An exposed patch of leucine, isoleucine and tryptophan poses a problem of fit: a binder must cover these oily side chains without crowding them, while accommodating the polar groups around them. Here the patch belongs to a polyketide cyclase from Sterolibacterium, and the binder is a helical miniprotein of 68 residues. All structures and binding outcomes are computational estimates, and none has been measured.

Target sequence: MEKSTAVAEVIVNLPRAEVWQRLRDLTVPHKYVPGLRDCRMATDQREGVGTSRRVYTTSGMEMDETVVEWNEGKGFVIKLHDGDKPPPPIFVAARFHYILEDAGEGRTLFRPTMTYTIKWGALGALLDKLLLNVIIRGNMKKVGLGLKQYYETGKPSNPAYKG

Starting binder: MKLEDFEKYDEKEAKEVLKQLLKQFAANNGRYSPEAHAVIDAAVDKMDLEELKYFYYLFIQDIEVEED

Modelled complex:
């Protein structure tokens, strides 16, 4: 369904099991994802497939994030949406993949990945290939660096976080 | 330029600003061409104001360059 992929990679100087114990806490993406000001859980369930949260951006947008895959110890995949509608405003579909791998020497490779399809058919695909994919890869890198900084220091790395 | 400054533009102004920014971004990343120019113009012209603001928001989240 999603035809485009944007990937970044960062090394987190913590063991994968330790990174996983922090990452599986789905309640706090706004501590490290730039541009999120708040997150509110939509389900009582806090882990695993079907767990859902609503995120609020500094630009005033809101959208739902629902876990569609749960790979214990290794990550999860969230589907971006707005109720029954696609994630607003430029996507037909989008998923965010949190991927953890061992990087040796007690370190973790974190590979934040977005898979997506842009509106406007073939024109959107061209715009994506030309520009948007590069922009989204940059955003994935900022997510990666945000998570690295927060996990390694214990201090929220997102400037928009207010506690 | 901040997002709040972009939000003051009408649709025509927002399209022109975004087109200019994306063309400069393409040039800075070695992706400039007459074809890229045309794709940017055509794609931005299809956007409504909400889509323009979001694209701009994504753009400024990626950009760290400050001008003297």
């Amino acid at each position: 369904m999603e035809k485009s992929t944007a990937v970044a990679e960062v090394i987190v100087n913590l063991p994968r099991a330790e990174v996983w114990q922090r990452l599986r806490d789905l309640t706090v993406p706004h501590k490290y994802v730039p541009g999120l000001r708040d997150c509110r859980m939509a389900t009582d369930q806090r882990e695993g497939v079907g767990t859902s949260r609503r995120v609020y951006t500094t630009s005033g947008m809101e959208m739902d994030e629902t876990v569609v895959e749960w790979n214990e110890g290794k990550g999860f995949v969230i589907k971006l949406h707005d109720g029954d509608k696609p994630p607003p405003p430029i996507f037909v579909a989008a998923r965010f993949h949190y991927i953890l791998e061992d990087a040796g020497e007690g370190r973790t490779l974190f590979r934040p990945t977005m898979t997506y399809t842009i509106k406007w058919g073939a024109l959107g695909a061209l715009l994506d290939k030309l520009l948007l994919n590069v922009i989204i890869r940059g955003n994935m890198k900022k997510v990666g660096l945000g998570l690295k900084q927060y996990y390694e220091t214990g201090k929220p790395s997102n400037p928009a976080y207010k506690g | 330029m901040k997002l709040e400054d972009f939000e003051k533009y009408d649709e025509k102004e927002a399209k022109e600003v975004l087109k200019q920014l994306l063309k400069q971004f393409a040039a800075n990343n070695g992706r400039y061409s007459p074809e890229a120019h045309a794709v940017i113009d055509a794609a931005v012209d299809k956007m409504d104001l909400e889509e323009l603001k979001y694209f701009y928001y994504l753009f400024i989240q990626d950009i760290e360059v400050e001008e003297d």

In the starting model, binder helices 2 and 3 lie against the target's Leu123 to Ile135 stretch. Helix 4 reaches that stretch too, along with the target loops bearing Gly35, Ser59 and Ile90. Every substitution is in the binder, and each variant is made from and compared with the current lead, initially the starting binder.

Problem 1. Are p.Ala43Met, p.Met47Arg and p.Glu50Ala together a favourable change for binding?

Solution. No, they are predicted to be strongly unfavourable. In the lead, Ala43 in helix 3 meets target Leu123 and Leu127, loop residue Met47 meets target Trp120, and Glu50 in helix 4 meets target Pro89. Added bulk and charge may disturb this oily surface, but the variant cannot be placed reliably, so the cause stays uncertain.

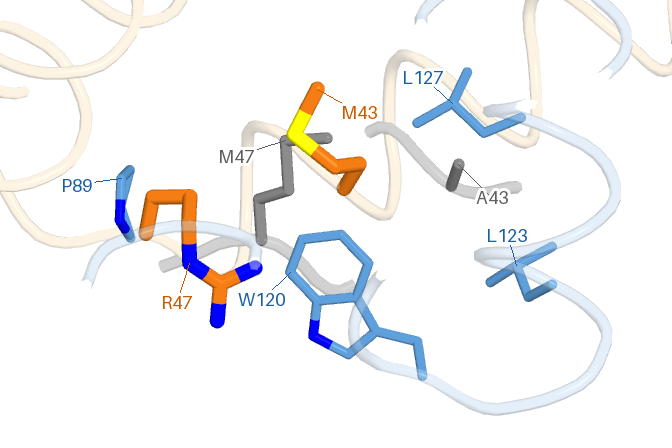
Substitutions p.Ala43Met and p.Met47Arg (old side chains gray, new orange) with target Pro89, Trp120, Leu123 and Leu127 (blue). These views use one predicted model apiece and draw its polar contacts as dashes; only those that persist from model to model count as bonds in the text.

Problem 2. Before p.Ala36Ile goes on an order sheet, should it be expected to hurt binding?

Solution. Yes, predicted binding suffers. Either side chain at this helix 3 position touches target Leu130, but with isoleucine present, binder Ile40 loses that leucine. Despite a new hydrogen bond from binder Arg31 to the target backbone, the extra bulk seems a poor fit.

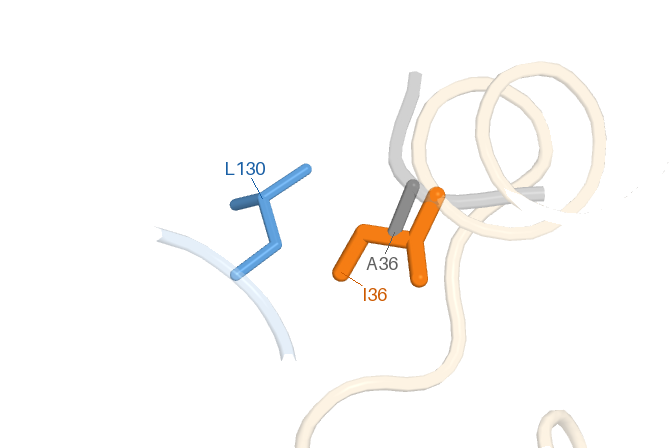
Substitution p.Ala36Ile with target Leu130.

Problem 3. With p.Arg31Gln, p.Ala43Met and p.Glu51Phe, would the complex be more or less stable?

Solution. Less stable, by prediction. Gln31, in a loop, removes a positive charge near target Arg137, and Met43 extends to target Trp120, but Phe51 in helix 4 forfeits the salt bridge to target Lys119. The binder shifts, and its Met47 leaves that tryptophan. No single substitution can be blamed.

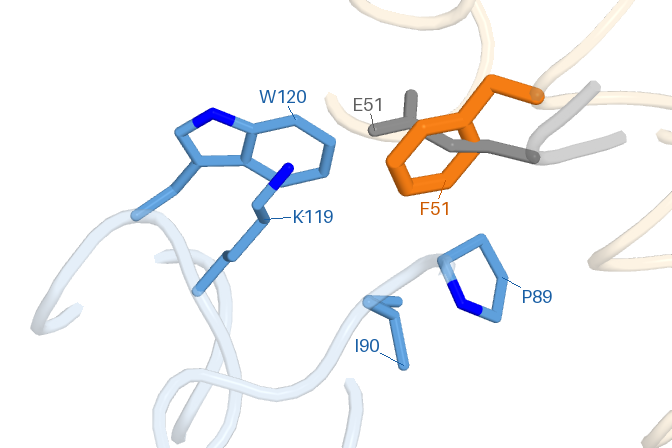
Substitution p.Glu51Phe with target Pro89, Ile90, Lys119 and Trp120.

Problem 4. Is the p.Phe59Ile variant an improvement or a regression?

Solution. Neither; it is predicted to perform on par. Both side chains at this helix 4 position only graze target Ile135, which probably explains why exchanging them matters little.

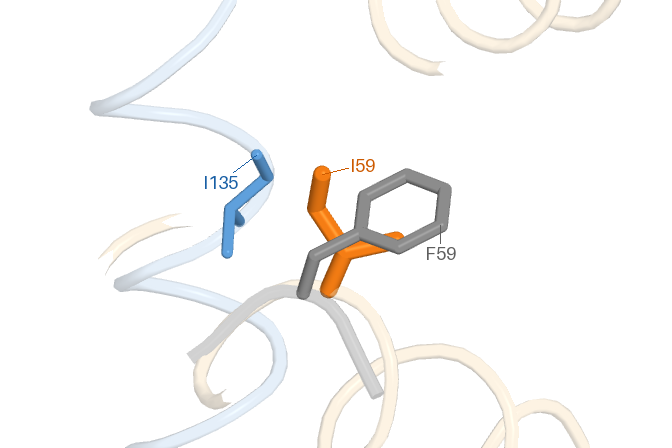
Substitution p.Phe59Ile with target Ile135.

Problem 5. Could you say whether p.Asp62Val is favourable for binding?

Solution. Yes, it is predicted to be strongly favourable, and this variant becomes the current lead. Asp62 in helix 4 held a carboxylate against target Ile135. Valine keeps that contact and adds target Gly138 and Asn139. The likely benefit is twofold: no charge must shed water beside an oily residue, and a compact branched side chain fits the space that glycine leaves on the target helix.

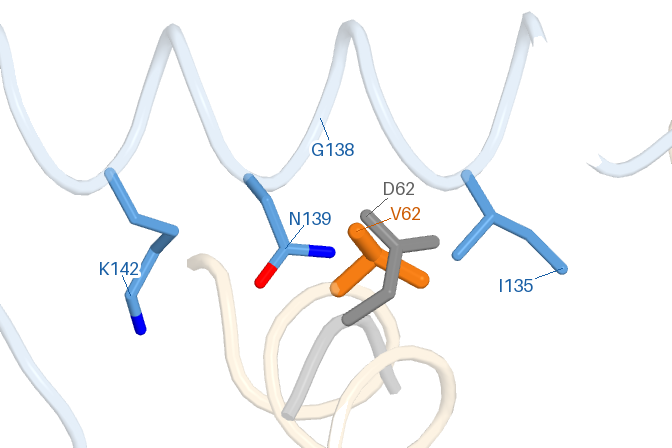
Substitution p.Asp62Val with target Ile135, Gly138, Asn139 and Lys142.

Problem 6. Does p.Phe55Trp hurt binding?

Solution. Yes, predicted binding suffers badly. Phe55 in helix 4 sits among target Leu127, Leu131, Leu132 and Ile135. Tryptophan gains target Ile90 but loses Leu131, suggesting that its larger ring system cannot sit as well in this hydrophobic cluster.

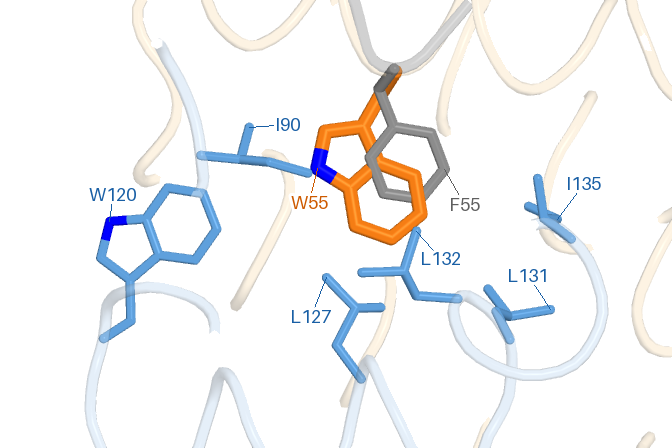
Substitution p.Phe55Trp with target Ile90, Leu127, Leu131, Leu132 and Ile135.

Problem 7. If p.Asn29Asp, p.Tyr57Ala and p.Leu58Met went in, how would the complex's stability change?

Solution. It is predicted to fall sharply. Position 29 in helix 2 has no lasting contact either way. In helix 4, Ala57 gives up tyrosine's hydrogen bond to the target Gly35 backbone and its packing on target Thr57 and Ser59. Met58 touches target Leu132, but the backbone hydrogen bond from position 58 to target Asn139 disappears, as does the contact of binder Val62 with Asn139. Helix 4 appears loosened, though the substitutions cannot be judged separately.

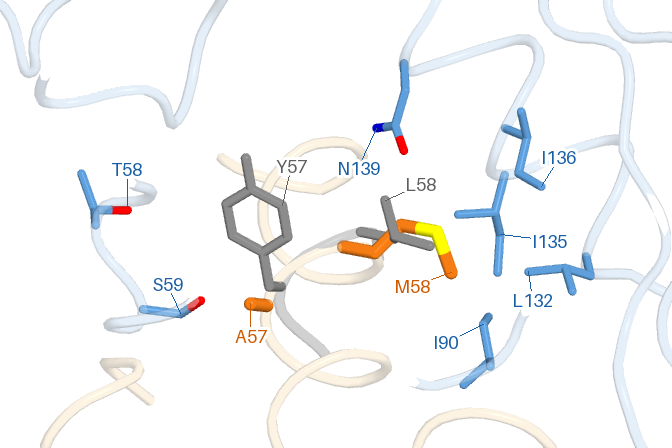
Substitutions p.Tyr57Ala and p.Leu58Met with target Ser59, Leu132 and Asn139.

Problem 8. Is p.Leu58Ala an improvement or a regression relative to the current lead?

Solution. A predicted regression. The backbone hydrogen bond to target Asn139 survives, so the side chain evidently matters too. Binder Arg31, Ala36 and Ile40 all stop packing against target Leu130, hinting that leucine's bulk helps seat the whole binder.

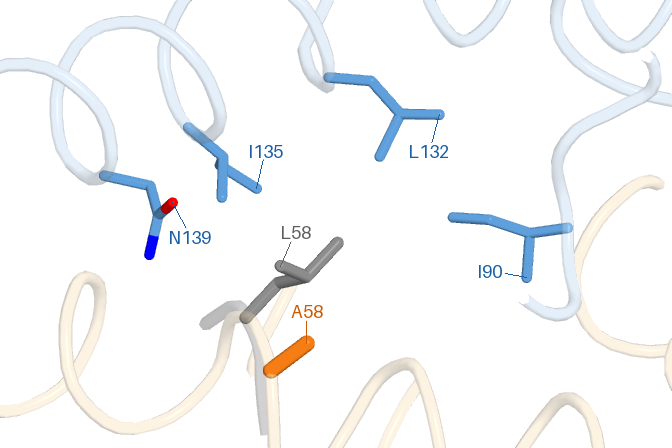
Substitution p.Leu58Ala with target Ile90, Leu132, Ile135 and Asn139.

Problem 9. Would p.Asn29Glu, p.Tyr54Phe and p.Phe59Leu count as a favourable change?

Solution. Yes, they are predicted to be favourable, and all three enter the current lead. Glu29 now brushes target Val134. Phe54 in helix 4 keeps tyrosine's contacts with target Pro89, Ile90 and Phe91, while Leu59 settles against target Ile135, which phenylalanine only skimmed. That closer packing is a plausible contributor, but the credit belongs to the set.

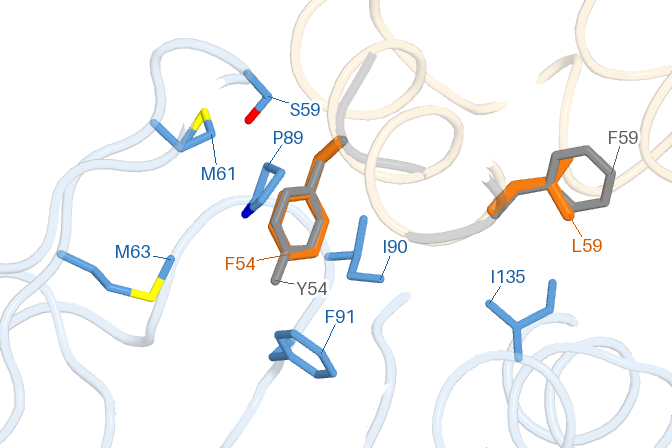
Substitutions p.Tyr54Phe and p.Phe59Leu with target Pro89, Ile90, Phe91 and Ile135.

Problem 10. Would ordering the binder with p.Asp68Asn cost any binding?

Solution. No, the prediction is essentially neutral. The binder's terminal residue has no persistent target contact, charged or uncharged, and the lead keeps Asp68.

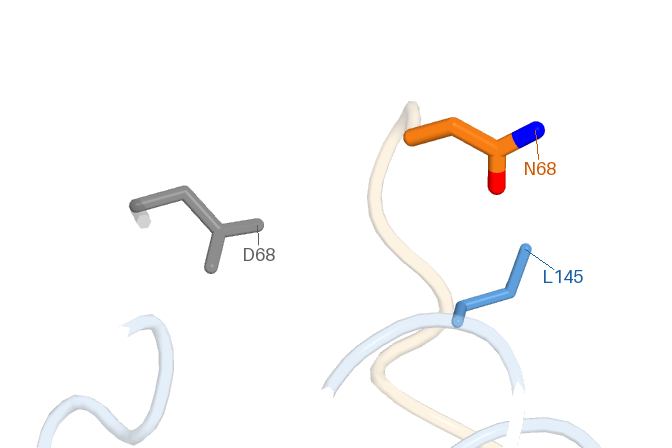
Substitution p.Asp68Asn with target Leu145, the old binder overlaid on the new pose.

Problem 11. Would p.Glu51Asp make the complex more or less stable?

Solution. About equally stable, as modelled. The shorter acid retains the salt bridge to target Lys119 and the contacts with target Ile90 and Trp120. It trades packing on target Pro89 for a hydrogen bond to the Ile90 backbone, apparently an even exchange. Glu51 stays.

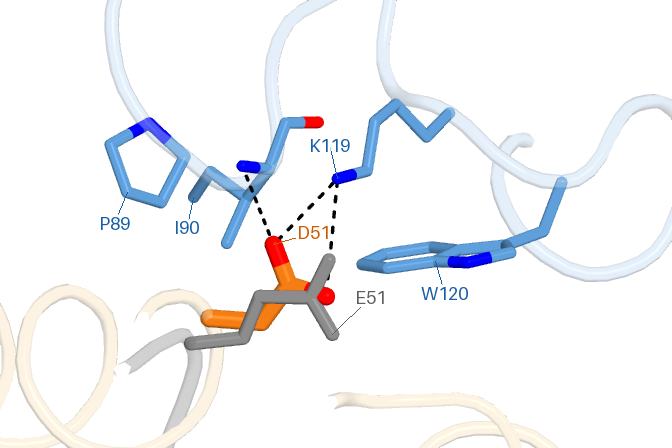
Substitution p.Glu51Asp with target Pro89, Ile90, Lys119 and Trp120.

Problem 12. Is the variant with p.Glu7Arg, p.Ile40Tyr and p.Tyr57Gln an improvement or a regression?

Solution. It is predicted to be a regression. Arg7 in helix 1 gains a hydrogen bond to the target Thr58 backbone, and Gln57 hydrogen bonds to target Gly35 and Ser59. Tyr40 in helix 3 still meets target Leu130 and Leu131, but binder Ala36 loses Leu130 and binder Phe55 loses target Leu127. New polar bonds at the rim, which compete with water, may not repay disturbed central packing.

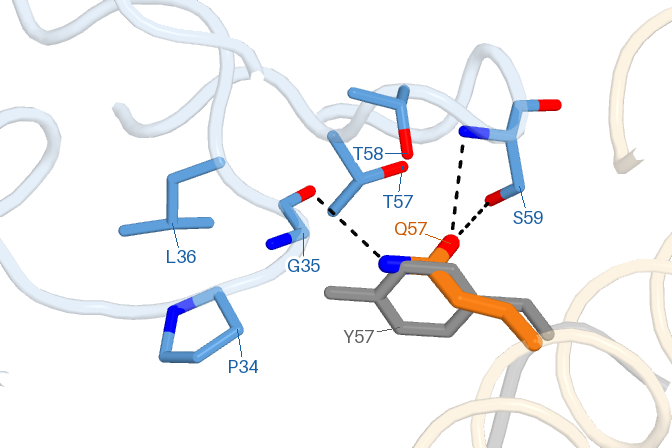
Substitution p.Tyr57Gln with target Gly35, Thr57, Thr58 and Ser59.

Problem 13. May I ask whether p.Tyr57Leu favours binding?

Solution. It is predicted to be neither favourable nor harmful. Leucine retains contact with target Ser59 while losing target Gly35 and Thr57. Tyrosine's hydrogen bond therefore looks dispensable, at least when a sizeable side chain remains. The lead keeps Tyr57.

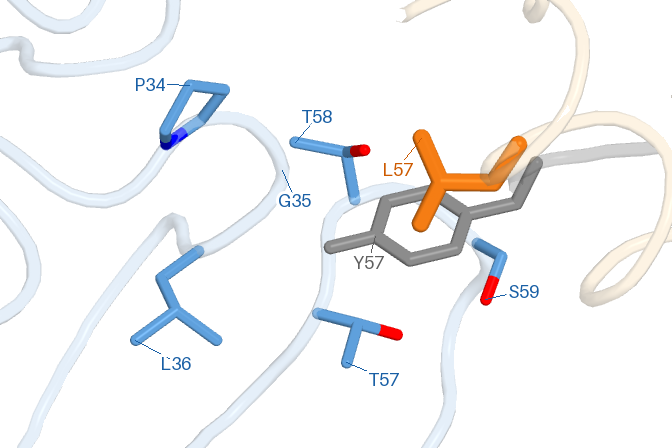
Substitution p.Tyr57Leu with target Gly35, Thr57 and Ser59.

Problem 14. Do p.Tyr9Leu, p.Ala36Val and p.Phe54Tyr together hurt binding?

Solution. No, their predicted effect is essentially neutral, and none is kept. Loop position 9 stays clear of the target, Val36 still touches target Leu130, and Tyr54 adds target Met61 to phenylalanine's contacts. Valine and tyrosine seem tolerated, although opposing effects could cancel.

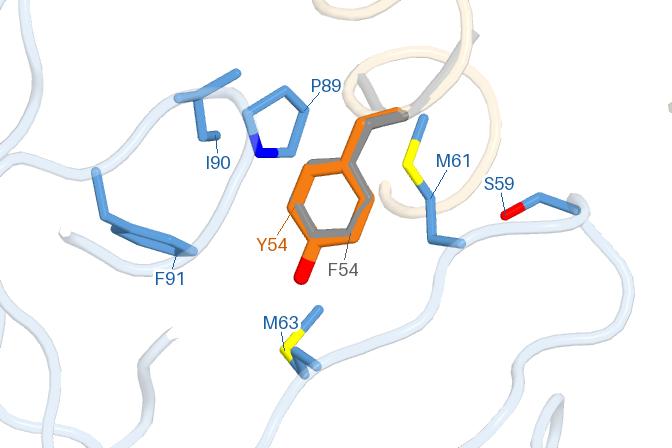
Substitution p.Phe54Tyr with target Met61, Pro89, Ile90 and Phe91.

Problem 15. If p.Leu3Phe went into the binder, would the complex gain or lose stability?

Solution. Its computed stability is about equal. Leu3 in helix 1 rests on target Thr58 and Ser59, whereas phenylalanine makes no lasting contact. Packing on these small polar residues seems worth little.

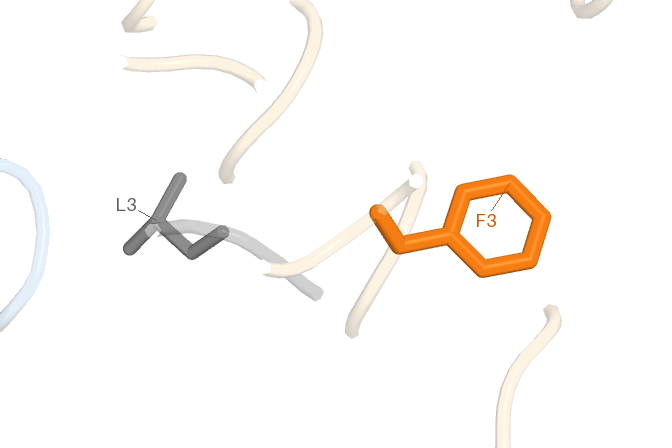
Substitution p.Leu3Phe, the old binder overlaid on the new pose, with no target residue near enough to draw.

Problem 16. Is p.Phe54Leu a step forward or back from the current lead?

Solution. A predicted step back. Leucine still reaches target Pro89, Ile90 and Phe91 and adds Met61, though binder Val62 loses target Asn139. The local contacts do not explain the decline; a flat aromatic face may suit the proline and phenylalanine rings better.

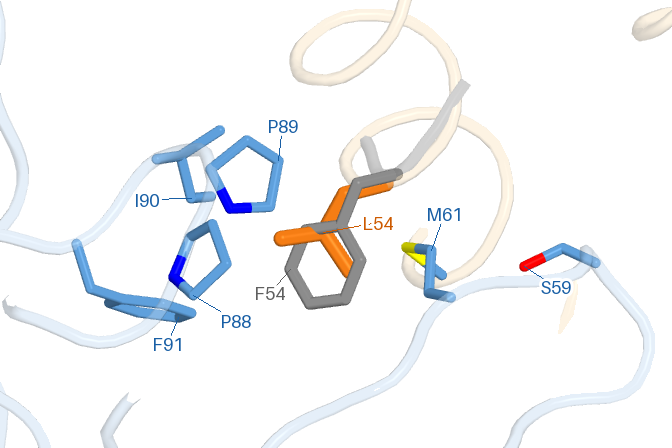
Substitution p.Phe54Leu with target Met61, Pro89, Ile90 and Phe91.

Problem 17. Are p.Ala36Tyr, p.Phe54Met and p.Tyr57Asp favourable as a set?

Solution. No, they are predicted to be strongly unfavourable. Tyr36 occupies target Leu130 while binder Arg31 and Ile40 stop packing there. Met54 keeps its target neighbours but lacks a ring, and Asp57 loses the bond to target Gly35 and scarcely reaches target Ser59. Any of the three could contribute.

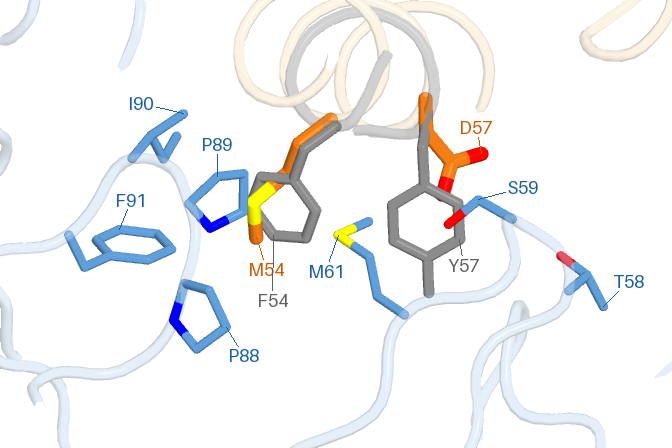
Substitutions p.Phe54Met and p.Tyr57Asp with target Ser59, Pro89, Ile90 and Phe91.

Problem 18. Before p.Leu3Ile is ordered, is there a binding penalty to expect?

Solution. No, it is essentially neutral in the model. Isoleucine keeps target Ser59 and drops Thr58, again suggesting that this peripheral position contributes little.

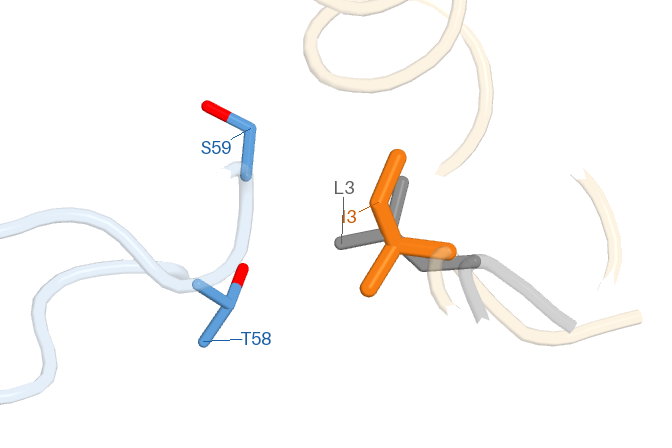
Substitution p.Leu3Ile with target Thr58 and Ser59.

Problem 19. With p.Leu3Tyr, p.Leu22Phe and p.Glu51Pro, is the complex more or less stable?

Solution. It is predicted to be about equally stable, so the lead stands. Tyr3 leaves the target, while Phe22 in helix 2 extends from target Leu131 to Leu132 and Ile135. Pro51 loses target Ile90 and the salt bridge to target Lys119. Either that bridge is worth little, or the added packing compensates.

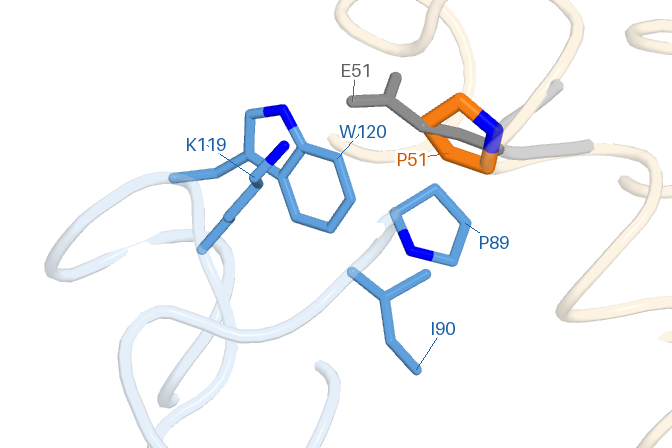
Substitution p.Glu51Pro with target Pro89, Ile90, Lys119 and Trp120.

The best design overall is variant 9, carrying p.Asn29Glu, p.Tyr54Phe, p.Phe59Leu and p.Asp62Val. It is predicted to bind far better than the starting binder, with a confidently modelled interface.

Final binder: MKLEDFEKYDEKEAKEVLKQLLKQFAANEGRYSPEAHAVIDAAVDKMDLEELKFFYYLLIQVIEVEED

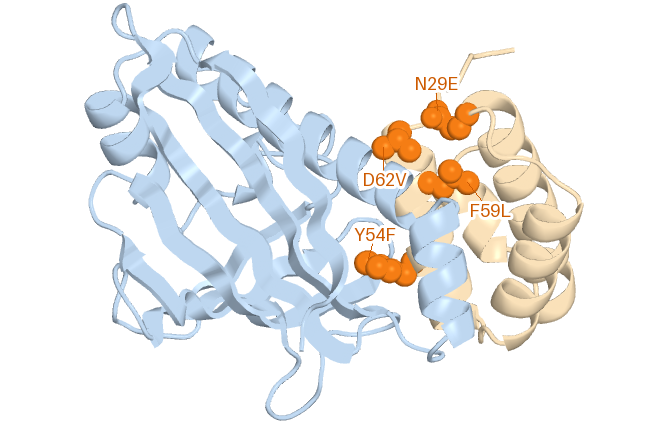
The whole final complex, target pale blue and binder pale orange, with side chains that differ from the start as orange spheres.

For this target, the predictions favour closely fitted hydrophobic side chains along its Leu123 to Ile135 stretch. Binder Leu22, Phe25, Val39, Ile40, Ala43 and Phe55 cover much of that surface, with Leu59 against target Ile135. The clearest gain comes from compact, uncharged Val62 beside target Ile135, Gly138 and Asn139. Binder position 54 does best with an aromatic ring against target Pro89, Ile90 and Phe91, position 55 with phenylalanine, position 58 with leucine, and position 36 with a small residue, alanine or perhaps valine.

The rim is more permissive: binder positions 3 and 68 tolerate the changes tried, 51 accepts either acid near target Lys119, and 57 accepts tyrosine or leucine. The predictions argue against tryptophan at 55, isoleucine at 36, leucine at 54, alanine at 58 and aspartate at 62. Methionine at 43 and alanine or aspartate at 57 deserve caution, although they appear only in combinations.